A phenylalanine on one of the target's helices offers its ring to a binder, in a site it shares with isoleucines, arginines and a few polar side chains. The target is a DUF3791 domain-containing protein from Bacillota, and the binder is a nanobody.

Target sequence: MSEKTQIIFMQARIIRLAAKKWNTDIQKANELLNKYGLLELIEACFETFHTESDQAVFCDLEEILKSKGVDIVAALGE

Starting nanobody: EVQLQASGGGFVQPGGSLRLSCAASGSISSFVLMGWFRQAPGKEREFVSAISLLGGSESYYADSVKGRFTISRDNSKNTVYLQMNSLRAEDTATYYCAPTDDPSGSSAEPYWGQGTQVTVSS

A model of the two together, with the target as the first chain:
């Protein structure tokens, strides 16, 4: 399976995980992740991220959102 | 729960075409991708194609089928299609549709119904 396909599947797994963890729907989770370039980051850093669990990758992405000053609850509620 | 039904298989000569359908009986709103997979006898199940259920419905293909197969979606009918052109003997397999975010994927396992047989032979 190509690296491009592996990246797309990882992005999909992270979107579903985010929707579940944030108690929101797939569309809102995708929009928030995409707004802050986190789906693009998964692609750019795939060689590092694919060696980690999905949960570890997601935790890293949440820390990035925190470092940018994003209030996830507020962003999803608007 | 969602039930997925693959159909449209059959016998066809090399160079021929078939169109597969995957109909969902329930909501697919929690899925990001819908995919087609295939398994030939004695081989492991392999990824064929996927379409995003988000945004612009981007499509993805295994290298072995790129340029010959086209995945598409009909939002009004909750159905995904796989148009297979220029079929080859190597495309002979049982074809399955599944909502998958992981093609090796335990997340897809409850949806691997009976599949639909595609046989390409002279």
């Amino acid at each position: 399976m190509s690296e491009k396909t592996q990246i797309i599947f990882m992005q999909a797994r992270i979107i579903r995980l985010a929707a579940k963890k944030w108690n929101t729907d797939i569309q809102k989770a995708n929009e928030l992740l995409n707004k802050y370039g986190l789906l693009e980051l998964i692609e750019a850093c795939f060689e590092t991220f694919h060696t980690e669990s999905d949960q570890a990758v997601f935790c890293d992405l949440e820390e990035i959102l925190k470092s940018k000053g994003v209030d996830i609850v507020a962003a999803l509620g608007e | 729960e969602v039930q997925l039904q693959a159909s449209g298989g059959g016998f066809v000569q090399p160079g021929g075409s078939l169109r597969l359908s995957c109909a969902a009986s329930g909501s697919i709103s929690s899925f990001v991708l819908m995919g087609w997979f295939r398994q030939a006898p004695g081989k492991e199940r392999e990824f064929v194609s996927a379409i995003s259920l988000l945004g612009g419905s981007e499509s993805y293909y295994a290298d072995s089928v790129k340029g010959r197969f086209t995945i598409s979606r009909d939002n009004s009918k909750n159905t995904v299609y796989l148009q297979m052109n220029s079929l080859r003997a190597e495309d002979t397999a049982t074809y399955y549709c599944a909502p998958t975010d992981d093609p090796s994927g335990s997340s897809a396992e409850p949806y691997w119904g009976q599949g639909t047989q595609v046989t390409v032979s002279s």

Every structure here is a computational prediction, and every outcome is calculated from the modelled interface, not measured. Numbering runs sequentially along each chain and follows no antibody scheme.

At the start, the target's F9 is surrounded by the binder's L33, F47, A50 and P103. The target's R16 forms a salt bridge with binder D101 and a hydrogen bond with the backbone of binder S30. Each design is compared with its parent, the best design so far, and mutations always refer to the binder.

What does D101W+P103D do in CDR3? It ranks better and becomes the parent. Position 101 gives up its salt bridge, but the tryptophan lies against the target's M1 and F9, and its backbone hydrogen-bonds to R13. D103 only grazes target Q6, where proline touched M1 and F9. The binder's F37 also reaches F9, so added aromatic cover for that ring may explain the gain.

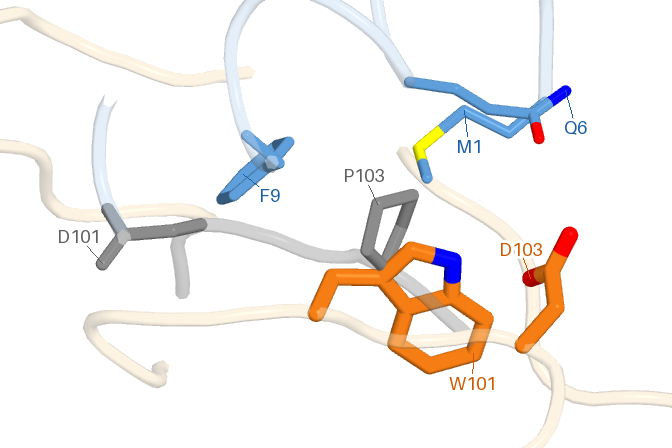
D101W+P103D near target M1, Q6 and F9, with the old binder overlaid on the new pose, old side chains gray, new ones orange and target residues blue. Only one of the repeated predictions is pictured each time, with dashes for its possible hydrogen bonds; the description keeps to bonds found in a majority of the models.

How does S29A+L33F+D102I fare? It ranks far worse, and the binder cannot be placed reliably. In the parent, L33 rests against target I8, F9 and A12, where a ring may be too bulky. Removing D102 from beside the like-charged target D54 looks helpful on paper, but any benefit is hidden in this combination.

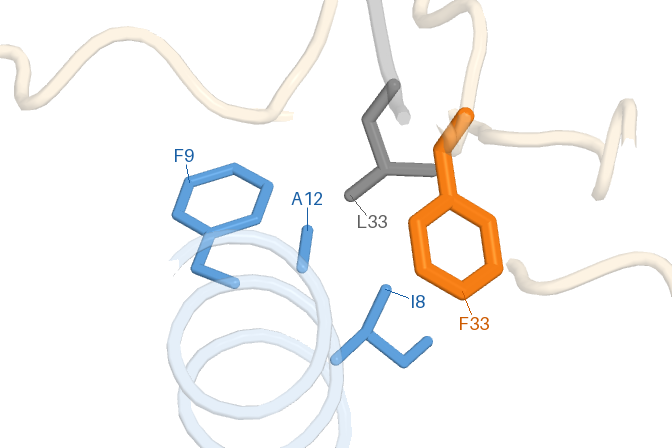
L33F beside target I8, F9 and A12.

What follows from F31H+T100P+W101D? The modelled interface improves, and all three mutations carry forward. H31 keeps phenylalanine's contact with target R16 and adds a hydrogen bond. P100 meets target F9, whereas threonine touched R13, and the restored D101 lies along target A12, R13 and R16. Proline may take over the covering of F9 from tryptophan, freeing position 101 to face the arginines with an acid.

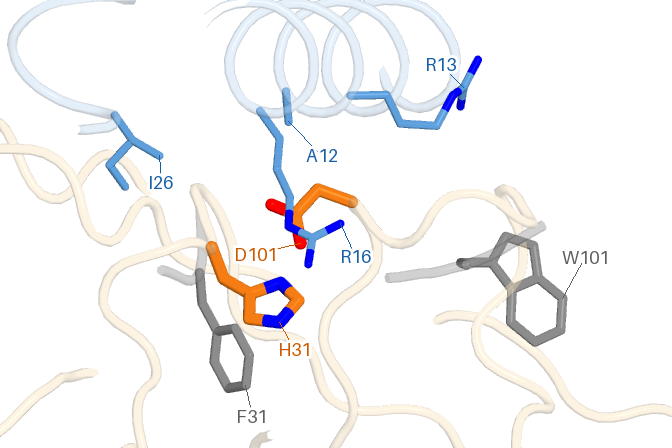
W101D and F31H near target A12, R13, R16 and I26, with the old binder overlaid on the new pose.

Where does S29G+V32F+G55S land? Predicted binding is greatly reduced. V32 sits among target A12, I15 and I26, and the larger phenylalanine extends to R16 as well. That arginine loses its hydrogen bonds to binder H31 and the S30 backbone, bonding to the S30 side chain instead, while binder D101 leaves target R13. The ring probably displaces the loop, since positions 29 and 55 hardly engage the target.

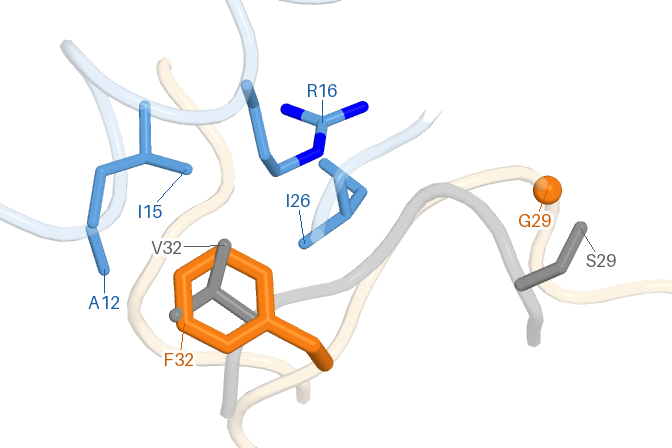
V32F and S29G with target A12, I15, R16 and I26.

What about P100M+D101Q+G105Y? This design ranks much worse and yields no dependable complex. It replaces the proline against target F9 and the acid beside R13 and R16, and puts a ring where glycine had no stable contact. Any of these could unsettle CDR3.

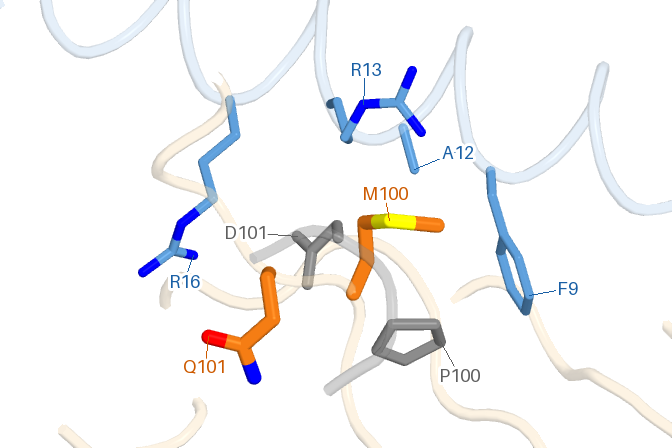
P100M and D101Q with target F9, A12, R13 and R16.

How does the interface respond to H31E+L33F? In the model it deteriorates sharply, leaving the binder's position uncertain. Glutamate might seem a natural replacement for histidine beside target R16, but no such pairing can be confirmed. L33F has now appeared in two heavy losses, which suggests, without isolating it, that leucine better fits the space by target F9 and A12.

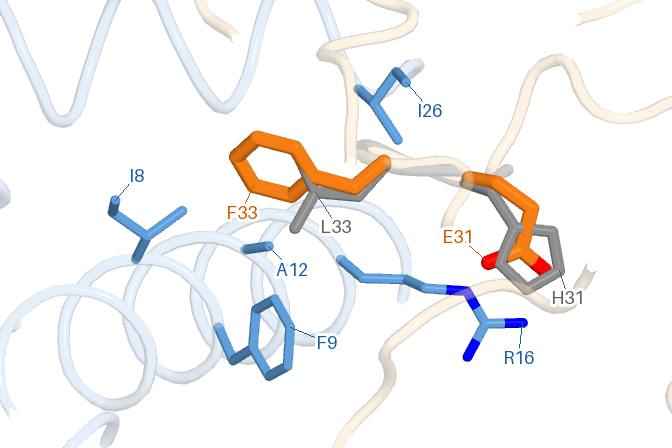
L33F and H31E overlaid on the parent's pose, near target F9, A12 and R16.

What comes of S30D+H31Y+A50H? It ranks worse. D30 preserves the backbone hydrogen bond to target R16, but Y31 touches that arginine without histidine's hydrogen bond. H50 presses against target F9, which alanine only brushed. The cost may lie in the lost bond or in bringing a polar ring against a nonpolar one.

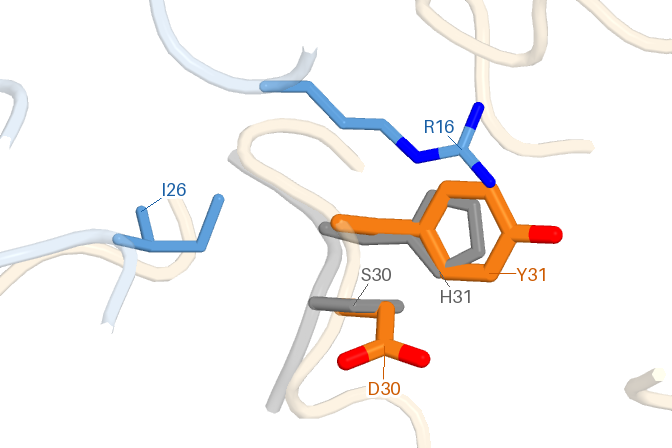
H31Y and S30D beside target R16 and I26.

And H31F+G55S+P100T, which restores two starting residues? Predicted binding falls steeply. F31 leaves target R16 and merely skims I26, and the binder's S30 backbone loses its bond to R16. T100 still touches target F9, and binder D101 regains its salt bridge to R16, so that bridge is not enough. A shifted CDR1 or a less rigid CDR3 could be responsible.

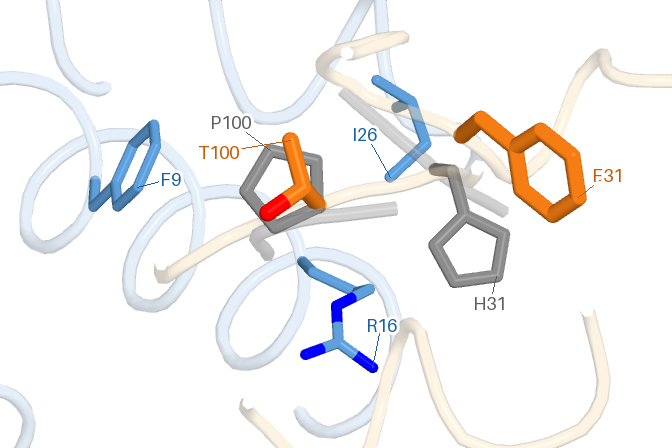
H31F and P100T with target F9, R16 and I26.

What is the effect of H31R+P100G+G105Q? Predicted binding is essentially unchanged, and the parent stays. R31 brings a like charge close to target R16, G100 scarcely reaches F9 and R13, and Q105 makes no lasting contact. Binder S30 loses its backbone bond and D101 leaves target R13, although binder L33 regains target I8. The contacts do not explain why this is tolerated.

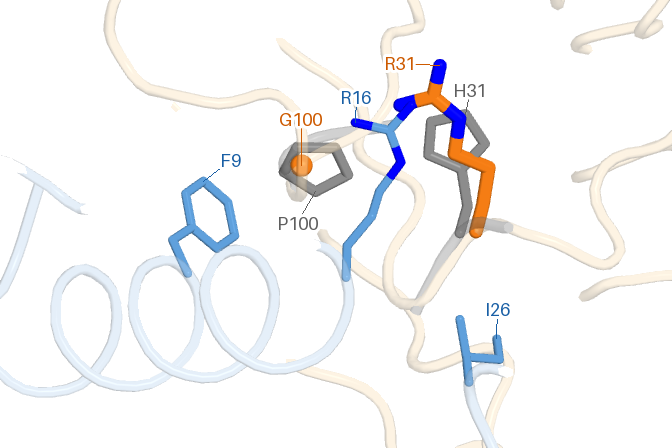
H31R and P100G with target F9, R16 and I26.

How does V32W+G55T+D101G compare? It ranks far below the parent, with no trustworthy bound arrangement. Tryptophan is probably too large for valine's place among target A12, I15 and I26, while glycine removes the side chain that lay along R13 and R16.

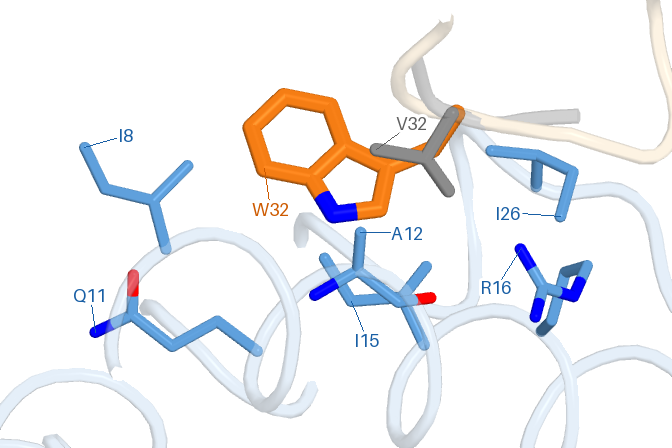
V32W among target residues including A12, I15, R16 and I26.

What happens with S29Y+P100V+D101S? The modelled interface deteriorates badly, and no clear placement emerges. S29 only grazed target I26, whereas P100 and D101 together spanned F9, A12, R13 and R16. Losing that pair is a plausible cause, though the tyrosine may contribute.

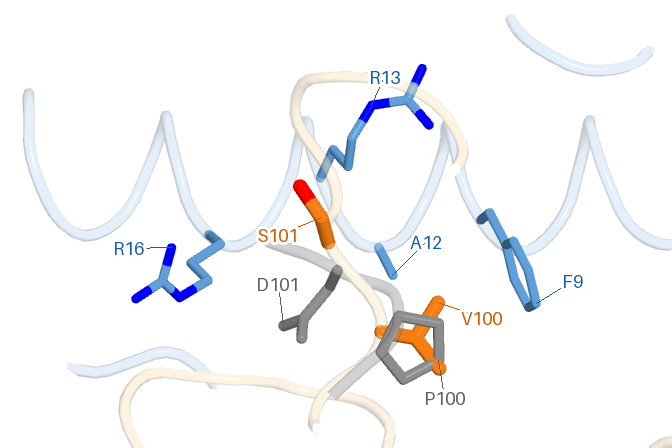
D101S and P100V overlaid on the parent's pose, near target F9, A12, R13 and R16.

Where does L53F+G55N+E109Y lead? Predicted binding is improved, and this design becomes the parent. Target Q27, previously just brushed by G55, now hydrogen-bonds to the backbones of binder F53 and N55 and to the N55 side chain. Glutamine's amide can both donate and accept hydrogen bonds, so this network is the likely gain. Position 109 makes no stable contact before or after, but the mutations are not tested separately.

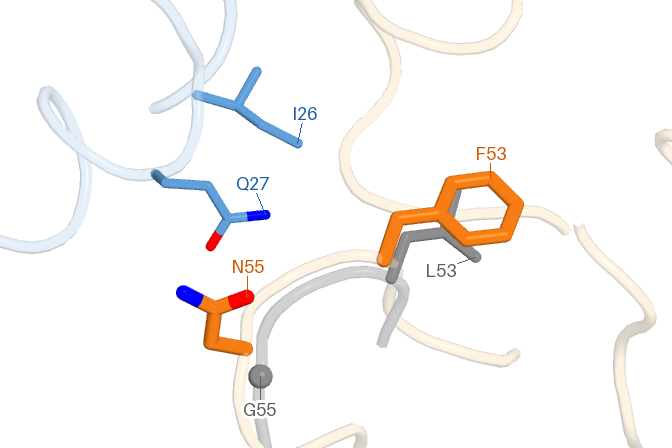
G55N and L53F beside target I26 and Q27.

What does S29I+V32N+L54T bring? The design ranks far worse. N32 hydrogen-bonds to the backbone of target A12 but loses I15. T54 hardly reaches target I26, Q27 and N30, against which leucine rested, and the bonds from binder F53 and N55 to Q27 vanish. A new salt bridge from binder D102 to target R16 does not compensate, suggesting that this patch needs well-fitted nonpolar side chains.

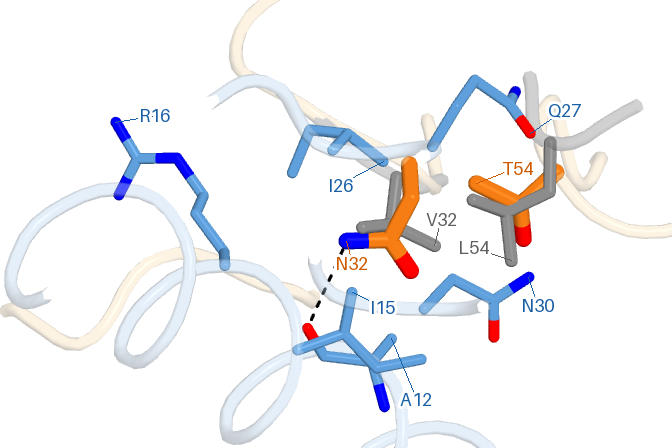
V32N and L54T with target A12, I15, I26, Q27 and N30.

How do the nonpolar swaps V32P+L54I turn out? The modelled interface deteriorates greatly. P32 retains valine's partners and adds target R16, while I54 trades target Q27 for I15. Binder F53 and N55 again lose their bonds to Q27, and extra contacts with target M1, I8 and F9 do not offset the changes. Shape seems to matter too, with leucine perhaps positioning CDR2 against Q27.

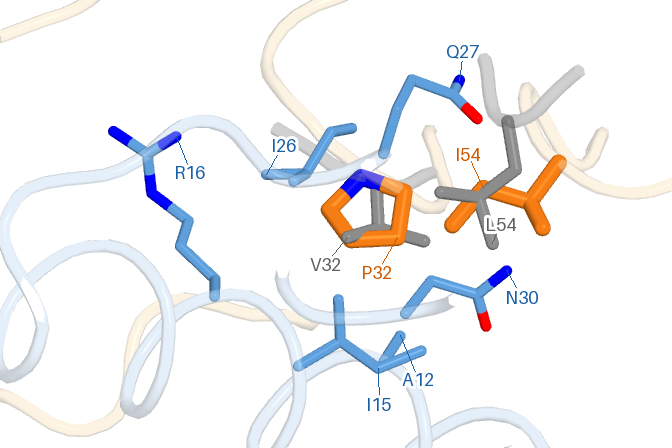
V32P and L54I with target A12, I15, R16, I26, Q27 and N30.

What results from H31E+L54Y? Predicted binding is much reduced, and the complex is too uncertain to read. In this parent, H31 touches target R16 without a hydrogen bond, and L54 fits against I26, Q27 and N30. Tyrosine may crowd that spot, but H31E is also suspect, having featured in an earlier loss.

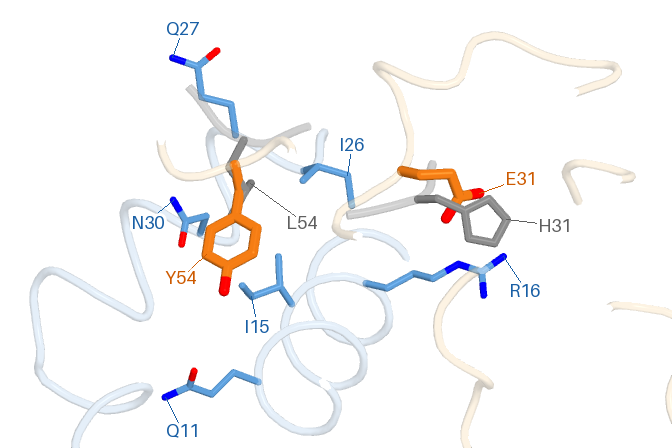
L54Y and H31E near target R16, I26, Q27 and N30.

And how does S30L+N55R do? It ranks far worse, with no credible docked structure. S30 bonds to target R16 through its backbone, which leucine could in principle preserve. The likelier problem is replacing the short amide of N55, paired with target Q27, with a long charged side chain.

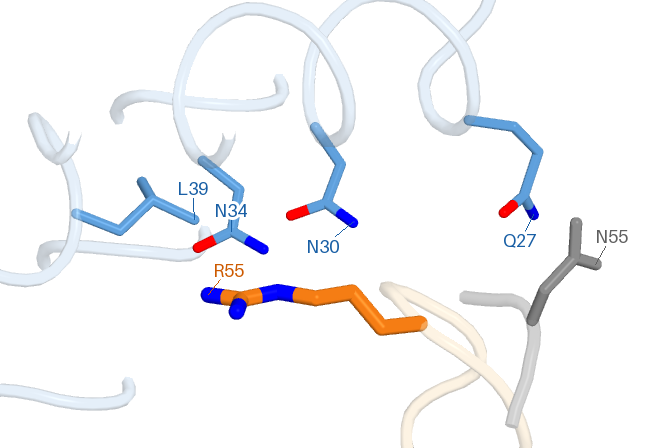
N55R overlaid on the parent's pose, near target Q27, N30, N34 and L39.

The best design overall is therefore F31H+L53F+G55N+T100P+P103D+E109Y. It ranks far better than the start, and its interface is predicted with confidence.

Final nanobody: EVQLQASGGGFVQPGGSLRLSCAASGSISSHVLMGWFRQAPGKEREFVSAISFLNGSESYYADSVKGRFTISRDNSKNTVYLQMNSLRAEDTATYYCAPPDDDSGSSAYPYWGQGTQVTVSS

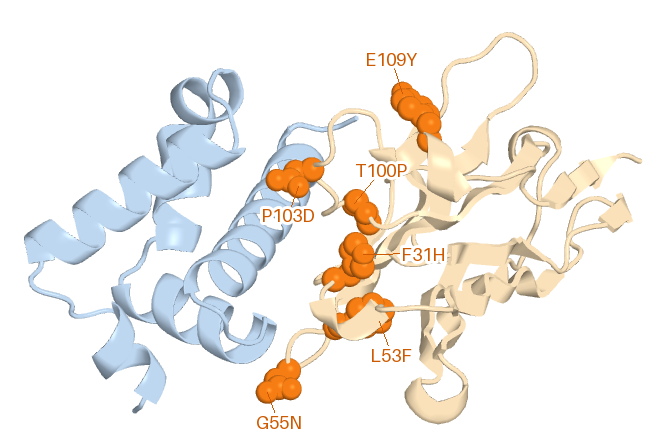
The final complex, with the target pale blue, the binder pale orange and side chains that differ from the start as orange spheres.

Against this target, the predictions favor a nonpolar collar around F9, supplied by the binder's L33, F37, F47 and P100, with Y60 covering target I8. They favor valine at binder position 32 against target A12, I15 and I26, and leucine at 54 against I26, Q27 and N30. Beside that leucine, binder F53 and N55 offer backbone groups and a short amide to target Q27.

The target's R13 and R16 suit an aspartate at binder position 101, although tryptophan serves in a different CDR3 context. Binder H31 and the S30 backbone also meet R16, but one design with arginine at 31 and glycine at 100 ranks about the same, so these contacts have some latitude.

Because mutations come in groups, the warnings are inferences: avoid aromatic bulk at binder positions 32, 33 and 54, polar or reshaped side chains at 32 and 54, and changes that break the hydrogen bonds to target Q27. In these models, an added salt bridge does not rescue a design that has lost its close fit.